The target is a DUF4177 domain-containing protein from Lichenibacterium.

Target sequence: MTYRIVARNSDASTGIAKPTAAEALQAVRQLHGAGYRLTAIIDDDGDAVPVETLEELARREGGASH

Starting nanobody, numbered sequentially along the chain: QVQLVESGGGLVQAGGSLRLSCAVSGRTSSVKAVGWFRQAPGKEREFVAGIWWSAGITYVADSAKGRFTISRDNAKNSVYLQMDSLKPEDTALYYCAAGVNFDFFTLNDEDNYDYWGQGTQVTVSS

Backbone model:
Amino acid sequence: MTYRIVARNSDASTGIAKPTAAEALQAVRQLHGAGYRLTAIIDDDGDAVPVETLEELARREGGASH
Amino acid sequence: QVQLVESGGGLVQAGGSLRLSCAVSGRTSSVKAVGWFRQAPGKEREFVAGIWWSAGITYVADSAKGRFTISRDNAKNSVYLQMDSLKPEDTALYYCAAGVNFDFFTLNDEDNYDYWGQGTQVTVSS
């Protein structure tokens, strides 16, 4: 499963692909730190994924049993 | 393998309009982004507009903002560049390009595009 993060700043529109929701969230944070604003997160079906949904998916991937 | 063919170029007077087409064929399911670039004589090739294929998100260079619109037709695997309010400085060879691999991809970076069309000439007379 691949997530594509599209973000922009004043000069560019940039996309990054990550294989997991957890890695995609990390990429969103890194892009924010680099001055980009998030435009969309796109799944393998081409559908937009809200950040809140991506956060939930990342928790499920971790399989945290506490 | 992806092939791109541009069409719709020609001679037009300043203030006029043209619509360029980019027909995308081959392994079209691998295409992630399509961009339009142009090169005027004696100048470096420059980005005009691009589209993220699946989401339809567009980005237009400042020089074309408000005058040019990029769009797609998924059924025909085609991308269009509508050029309005044309100026003599828009005279150039216009290329479409496709990016198929995107671990990291910047729409306006020509080095990120894997496949290129042969170009279509746009000439705007004053």

All structures and outcomes here are computed rather than measured, and real binding may differ.

## Candidate 1: Leu107→Tyr

The binder's Leu107, in CDR3, rests against the target's Ser13, and their backbones share a hydrogen bond. Is the Leu107→Tyr variant predicted to bind more tightly than the incumbent, here the starting design?

No; predicted binding is far weaker, and no reliable bound arrangement emerges. The rigid ring is probably too bulky this close to the target strand. Leucine stays.

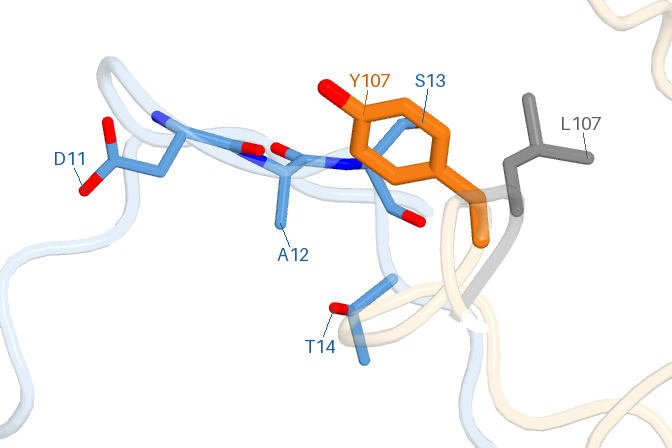
Leu107→Tyr laid onto the incumbent's pose near target Asp11 to Thr14, with the old side chain gray, the new one orange and target residues blue. Throughout, dashed lines are the polar contacts of just the one model drawn; a bond that most other predictions lack is treated as absent in the text.

## Candidate 2: Tyr59→Phe

In CDR2, Tyr59 lies against the target's Arg8, Asp11, Ala12 and Ser13 and hydrogen-bonds to the backbone of Ser10 and Ala12. In which direction does Tyr59→Phe push predicted binding?

Upward, and this candidate becomes the incumbent. The hydrogen bonds go with the hydroxyl, but the ring keeps all its neighbors. Perhaps those bonds did not repay the cost of taking a polar group out of water.

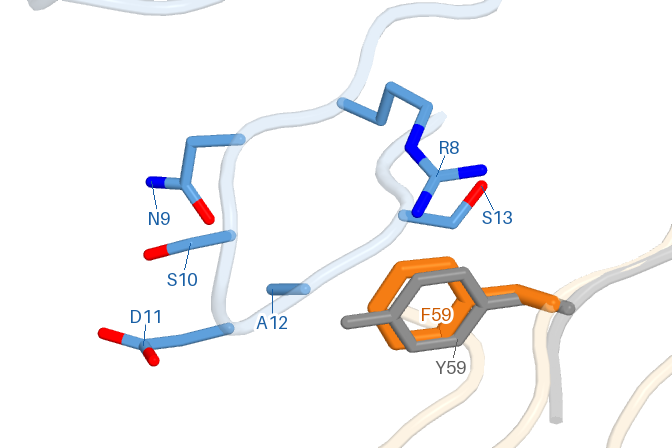
Tyr59→Phe beside target residues Arg8 to Ser13.

## Candidate 3: Ser54→Gly

Ser54 of CDR2 only grazes the target's Ile42 and Gly46. Is Ser54→Gly tolerated without loss of predicted affinity?

Yes, with affinity about unchanged. Glycine brushes the same residues, and the binder's Ile57 gains contact with target Ala40. The serine side chain seems to contribute little in this design, but the incumbent stands.

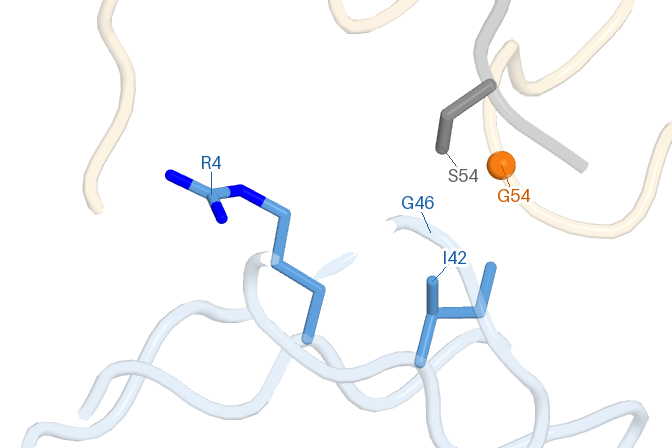
Ser54→Gly with target Arg4, Ile42 and Gly46.

## Candidate 4: Leu107→Val

Leu107 meets target Ser13 through both packing and backbone pairing. What is the expected affinity change for Leu107→Val?

A large decrease, with no dependable model of the complex. Valine is hydrophobic too, but one carbon shorter, and may not fill the space leucine occupies. The edit is dropped.

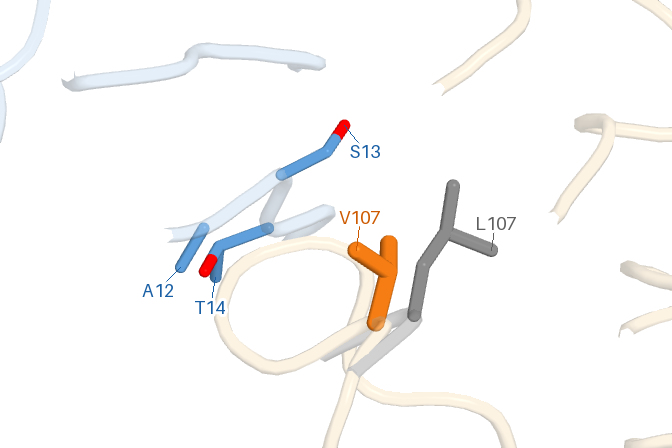
Leu107→Val superimposed on the incumbent's pose, near target Ala12, Ser13 and Thr14.

## Candidate 5: Phe59→Leu

The binder's Phe59 covers target Arg8, Asp11, Ala12 and Ser13. Does Phe59→Leu tend to improve or spoil modelled binding?

It spoils it badly, so phenylalanine remains. Leucine reaches only Ala12 and Ser13, and the binder's Asn108 loses its hydrogen bond to the Ser13 backbone. Spanning this patch appears to take a broad, flat ring as well as nonpolar character.

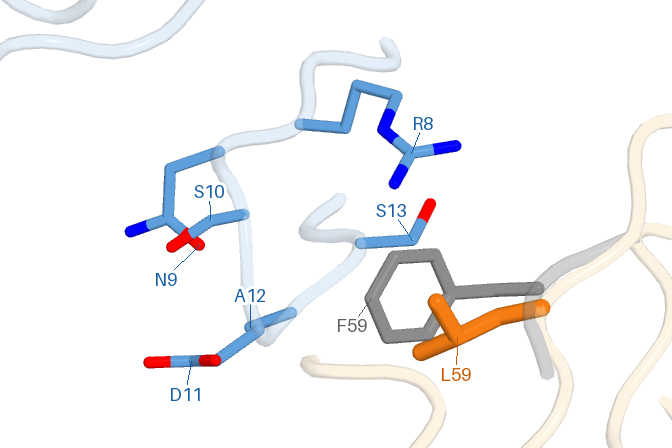
Phe59→Leu against the target stretch from Arg8 to Ser13.

## Candidate 6: Phe105→Tyr

Phe105 in CDR3 pairs its backbone with that of target Gly15. What is the call on Phe105→Tyr: keep, cut or indifferent?

Cut; predicted binding worsens. The Gly15 pairing survives, and the binder's Phe102 even gains a backbone hydrogen bond to target Arg4. These contacts do not explain the decline.

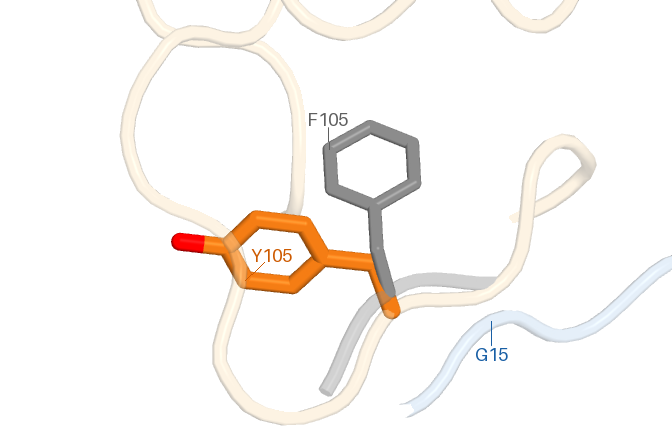
Phe105→Tyr next to target Gly15.

## Candidate 7: Leu107→Lys

Leu107 sets a nonpolar side chain against target Ser13, beside their backbone hydrogen bond. Should Leu107→Lys bind more tightly than the incumbent in the model?

No; binding is predicted to be much weaker, and the binder cannot be placed with confidence. A long, flexible, charged chain likely suits a site shaped for leucine poorly. The incumbent holds.

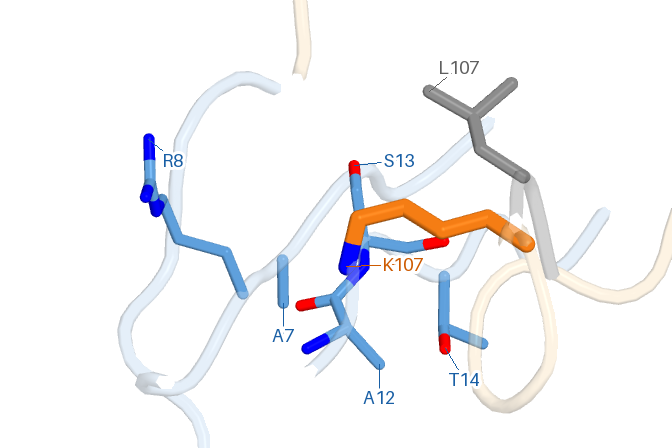
Leu107→Lys overlaid on the incumbent's pose, with target Ala7, Arg8, Ala12, Ser13 and Thr14.

## Candidate 8: Asp103→Gly

Asp103 of CDR3 makes a backbone-to-backbone hydrogen bond with target Ala17. Which way does Asp103→Gly move computed binding?

Nowhere; it stays about level, and aspartate is retained. Glycine makes the same bond, which suggests that the main chain does the work here.

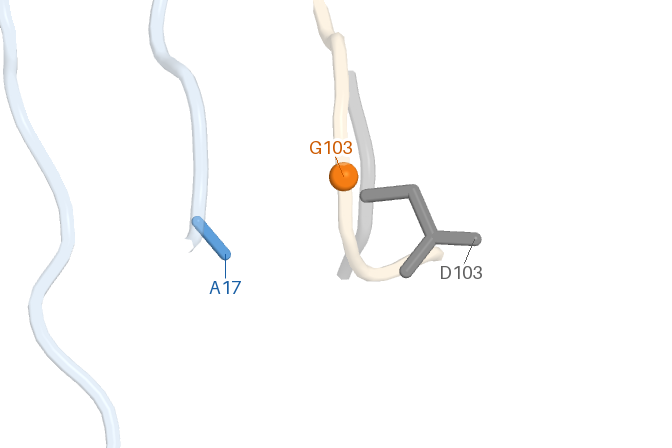
Asp103→Gly beside target Ala17.

## Candidate 9: Asp103→Ala

The binder's Asp103 carries a negative charge and is paired with the backbone of target Ala17. Is Asp103→Ala tolerated without loss of expected affinity?

Yes, with essentially no change, so the incumbent stays. The pairing persists with a methyl side chain, another sign that the charge is dispensable.

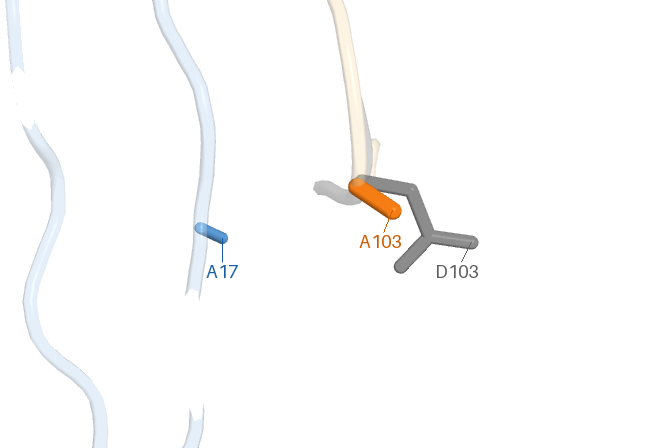
Asp103→Ala beside target Ala17.

## Candidate 10: Phe102→Val

In CDR3, Phe102 leans on the target's Arg4. What affinity change is expected for Phe102→Val?

A steep decrease, and the bound position becomes uncertain. An aromatic face can lie along arginine's chain and positively charged tip, which short, branched valine probably cannot match. Phenylalanine is kept.

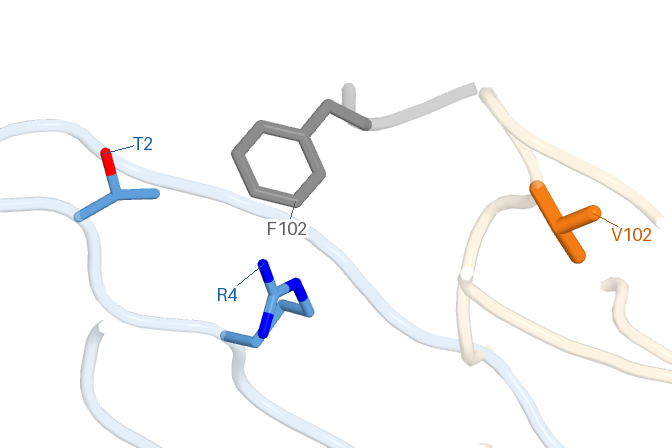
Phe102→Val placed on the incumbent's pose, near target Thr2 and Arg4.

## Candidate 11: Trp52→His

Trp52 of CDR2 spreads over target Val6, Thr14 and Gly15 and hydrogen-bonds to Ser13. Would Trp52→His improve or spoil predicted binding?

It spoils it severely, leaving no trustworthy complex, and is discarded. Histidine can also donate a hydrogen bond, but its smaller, more polar ring likely leaves much of this surface uncovered, especially where glycine offers no side chain.

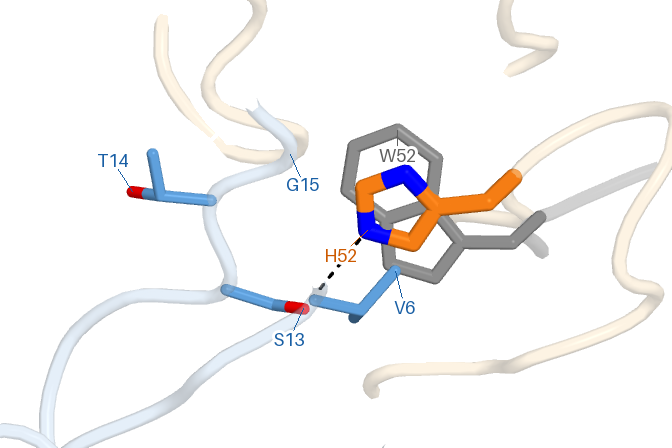
Trp52→His with target Val6, Ser13, Thr14 and Gly15.

## Candidate 12: Phe59→His

The ring of Phe59 touches target Arg8, Asp11, Ala12 and Ser13. Is Phe59→His one to keep, cut or treat with indifference?

Cut; modelled binding worsens. Histidine hydrogen-bonds to the Asp11 backbone but retains packing only with Ala12 and Ser13. As with tyrosine, a polar bond here seems worth less than a well-fitted nonpolar ring.

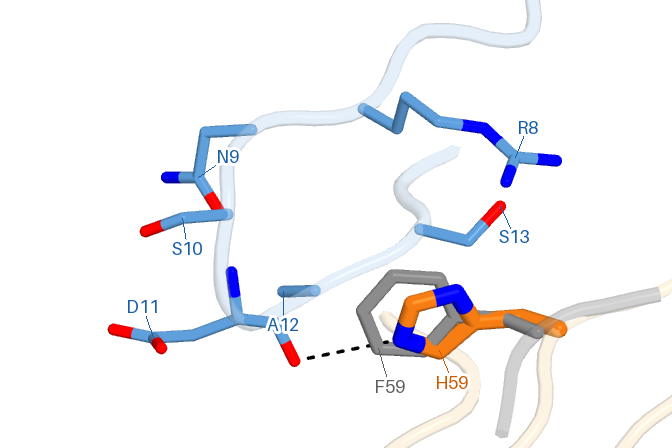
Phe59→His alongside target Arg8 to Ser13.

## Candidate 13: Asp103→Tyr

Asp103 meets target Ala17 through its main chain. Is the Asp103→Tyr variant expected to bind more tightly than the incumbent?

No, predicted binding is essentially unchanged, and the edit is not adopted. The backbone bond remains and the ring finds no new partner, presumably because this side chain points away from the target.

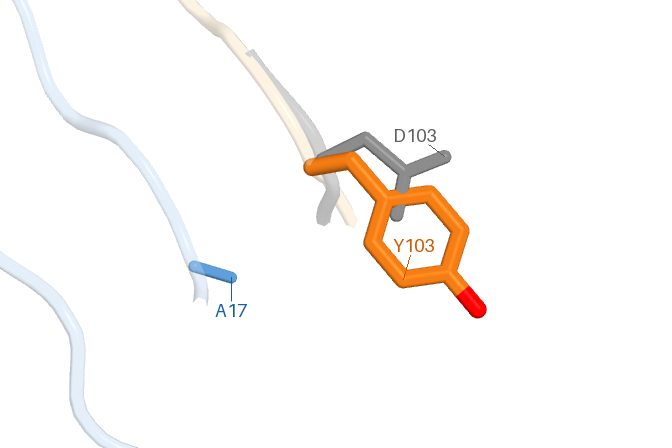
Asp103→Tyr next to target Ala17.

## Candidate 14: Leu107→Met

Leu107 nestles against target Ser13 while their backbones pair. In which direction does Leu107→Met push modelled binding?

Sharply downward, with no convincing bound structure, so leucine stays. Methionine is nonpolar and similar in volume, yet unbranched and more flexible. Shape therefore seems to matter along with size.

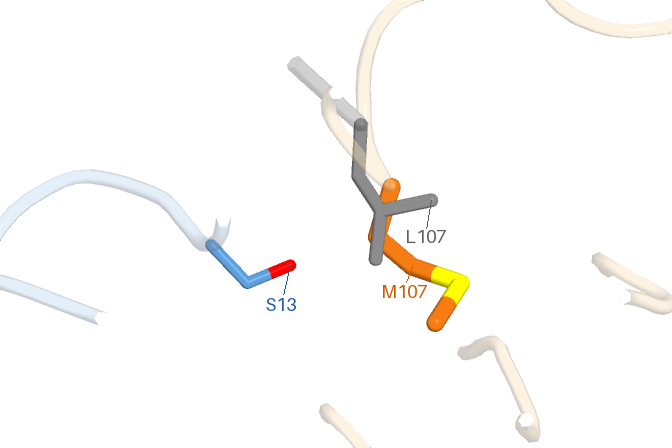
Leu107→Met at target Ser13.

## Candidate 15: Ala55→Val

Ala55 in CDR2 sits against the target's Ile42. Is Ala55→Val tolerated without loss of predicted affinity?

Yes, and affinity even improves, making this the new incumbent, with Phe59 carried along. Valine still contacts Ile42, while the neighboring binder residue Ser54 now settles against target Gly46 and hydrogen-bonds to its backbone. The larger nonpolar group may fit the isoleucine better and help seat the loop.

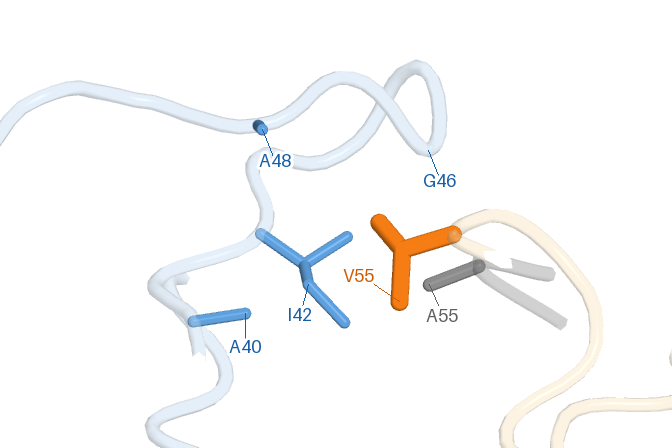
Ala55→Val among target Ala40, Ile42, Gly46 and Ala48.

## Candidate 16: Phe59→Trp

Phe59 bridges target Arg8, Asp11, Ala12 and Ser13. What is the expected affinity change for Phe59→Trp?

A large decrease, and the model finds no secure placement for the binder. The fused rings are probably too big for this spot, so extra aromatic surface does not help. The incumbent stands.

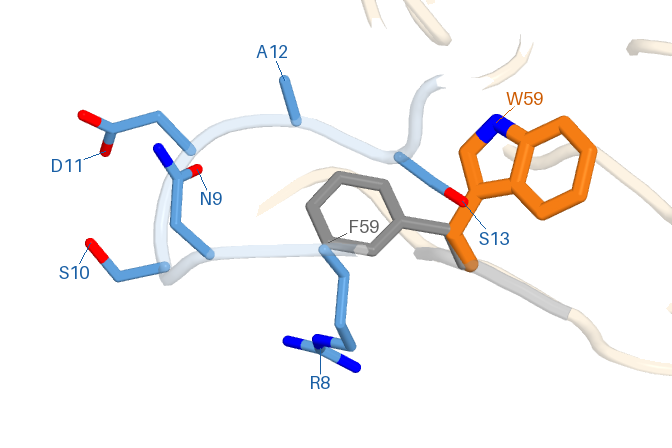
Phe59→Trp laid onto the incumbent's pose, by target Arg8 to Ser13.

## Candidate 17: Leu107→Ile

Leu107 presses on target Ser13 and shares a backbone hydrogen bond with it. Does Leu107→Ile tend to improve or spoil computed binding?

It seems to do neither, and leucine is retained. Isoleucine preserves both interactions, although the binder's Phe102 loses contact with target Ile16. Of the replacements tried, only this one combines leucine's size, branching and nonpolar character, which may be why it fits.

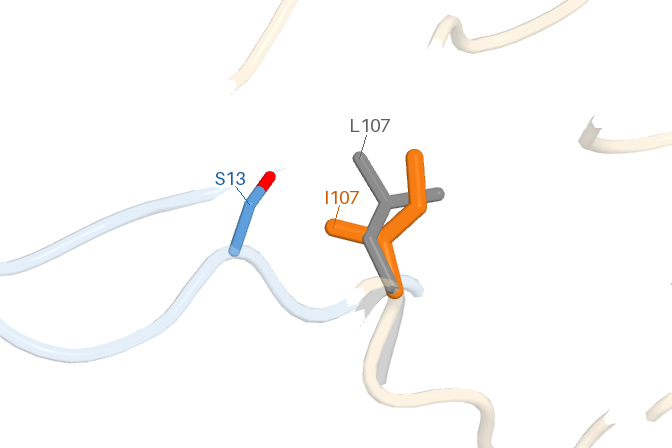
Leu107→Ile at target Ser13.

## Candidate 18: Asp103→Glu

The backbone of Asp103 hydrogen-bonds to that of target Ala17. What is the call on Asp103→Glu: keep, cut or indifferent?

Indifferent; predicted binding is flat, and the incumbent stays. The same bond forms, and the longer acid reaches nothing new, again suggesting that the side chain matters little.

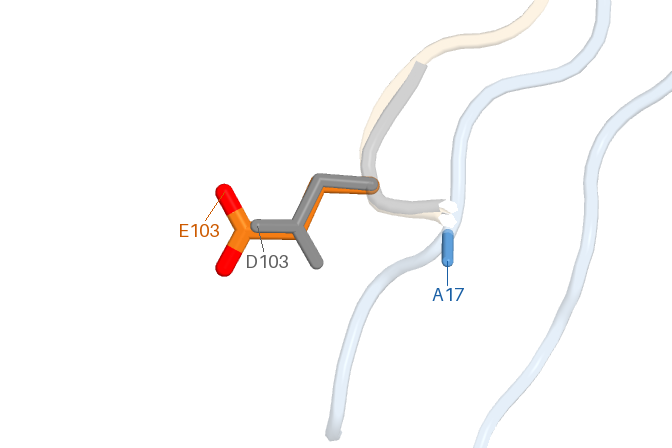
Asp103→Glu beside target Ala17.

## The resulting design

The best design overall is candidate 15, carrying Ala55→Val/Tyr59→Phe. It is predicted to bind far better than the starting nanobody, with moderate confidence in its modelled interface.

Final sequence: QVQLVESGGGLVQAGGSLRLSCAVSGRTSSVKAVGWFRQAPGKEREFVAGIWWSVGITFVADSAKGRFTISRDNAKNSVYLQMDSLKPEDTALYYCAAGVNFDFFTLNDEDNYDYWGQGTQVTVSS

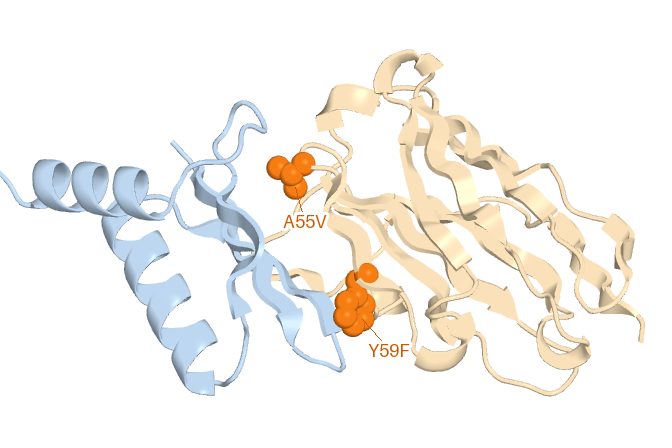
The whole final complex, with the target pale blue, the binder pale orange and the side chains that differ from the start as orange spheres.

## What this target wants

The predictions favor a CDR3 that runs along the target strand from Ser13 to Ala17, pairing backbones at binder positions 103, 105 and 107. The binder's Phe104, Thr106 and Asn108 add packing and hydrogen bonds, though none is varied here. Position 103 accepts every side chain tried. Position 107 favors leucine or isoleucine, and position 105 prefers phenylalanine to tyrosine. At 102, phenylalanine lies against target Arg4, Gly15 and Ile16.

In CDR2, the predictions favor tryptophan at 52 over target Val6, Thr14 and Gly15, and phenylalanine at 59 over Arg8 and Asp11 to Ser13. Valine at 55 suits target Ile42, and with it the binder's Ser54 bonds to the backbone of target Gly46.

They argue against histidine at 52, valine at 102, a smaller, larger or more polar side chain at 59, and a shorter, unbranched, charged or aromatic one at 107. Throughout, close nonpolar fit appears to count for more than an extra hydrogen bond.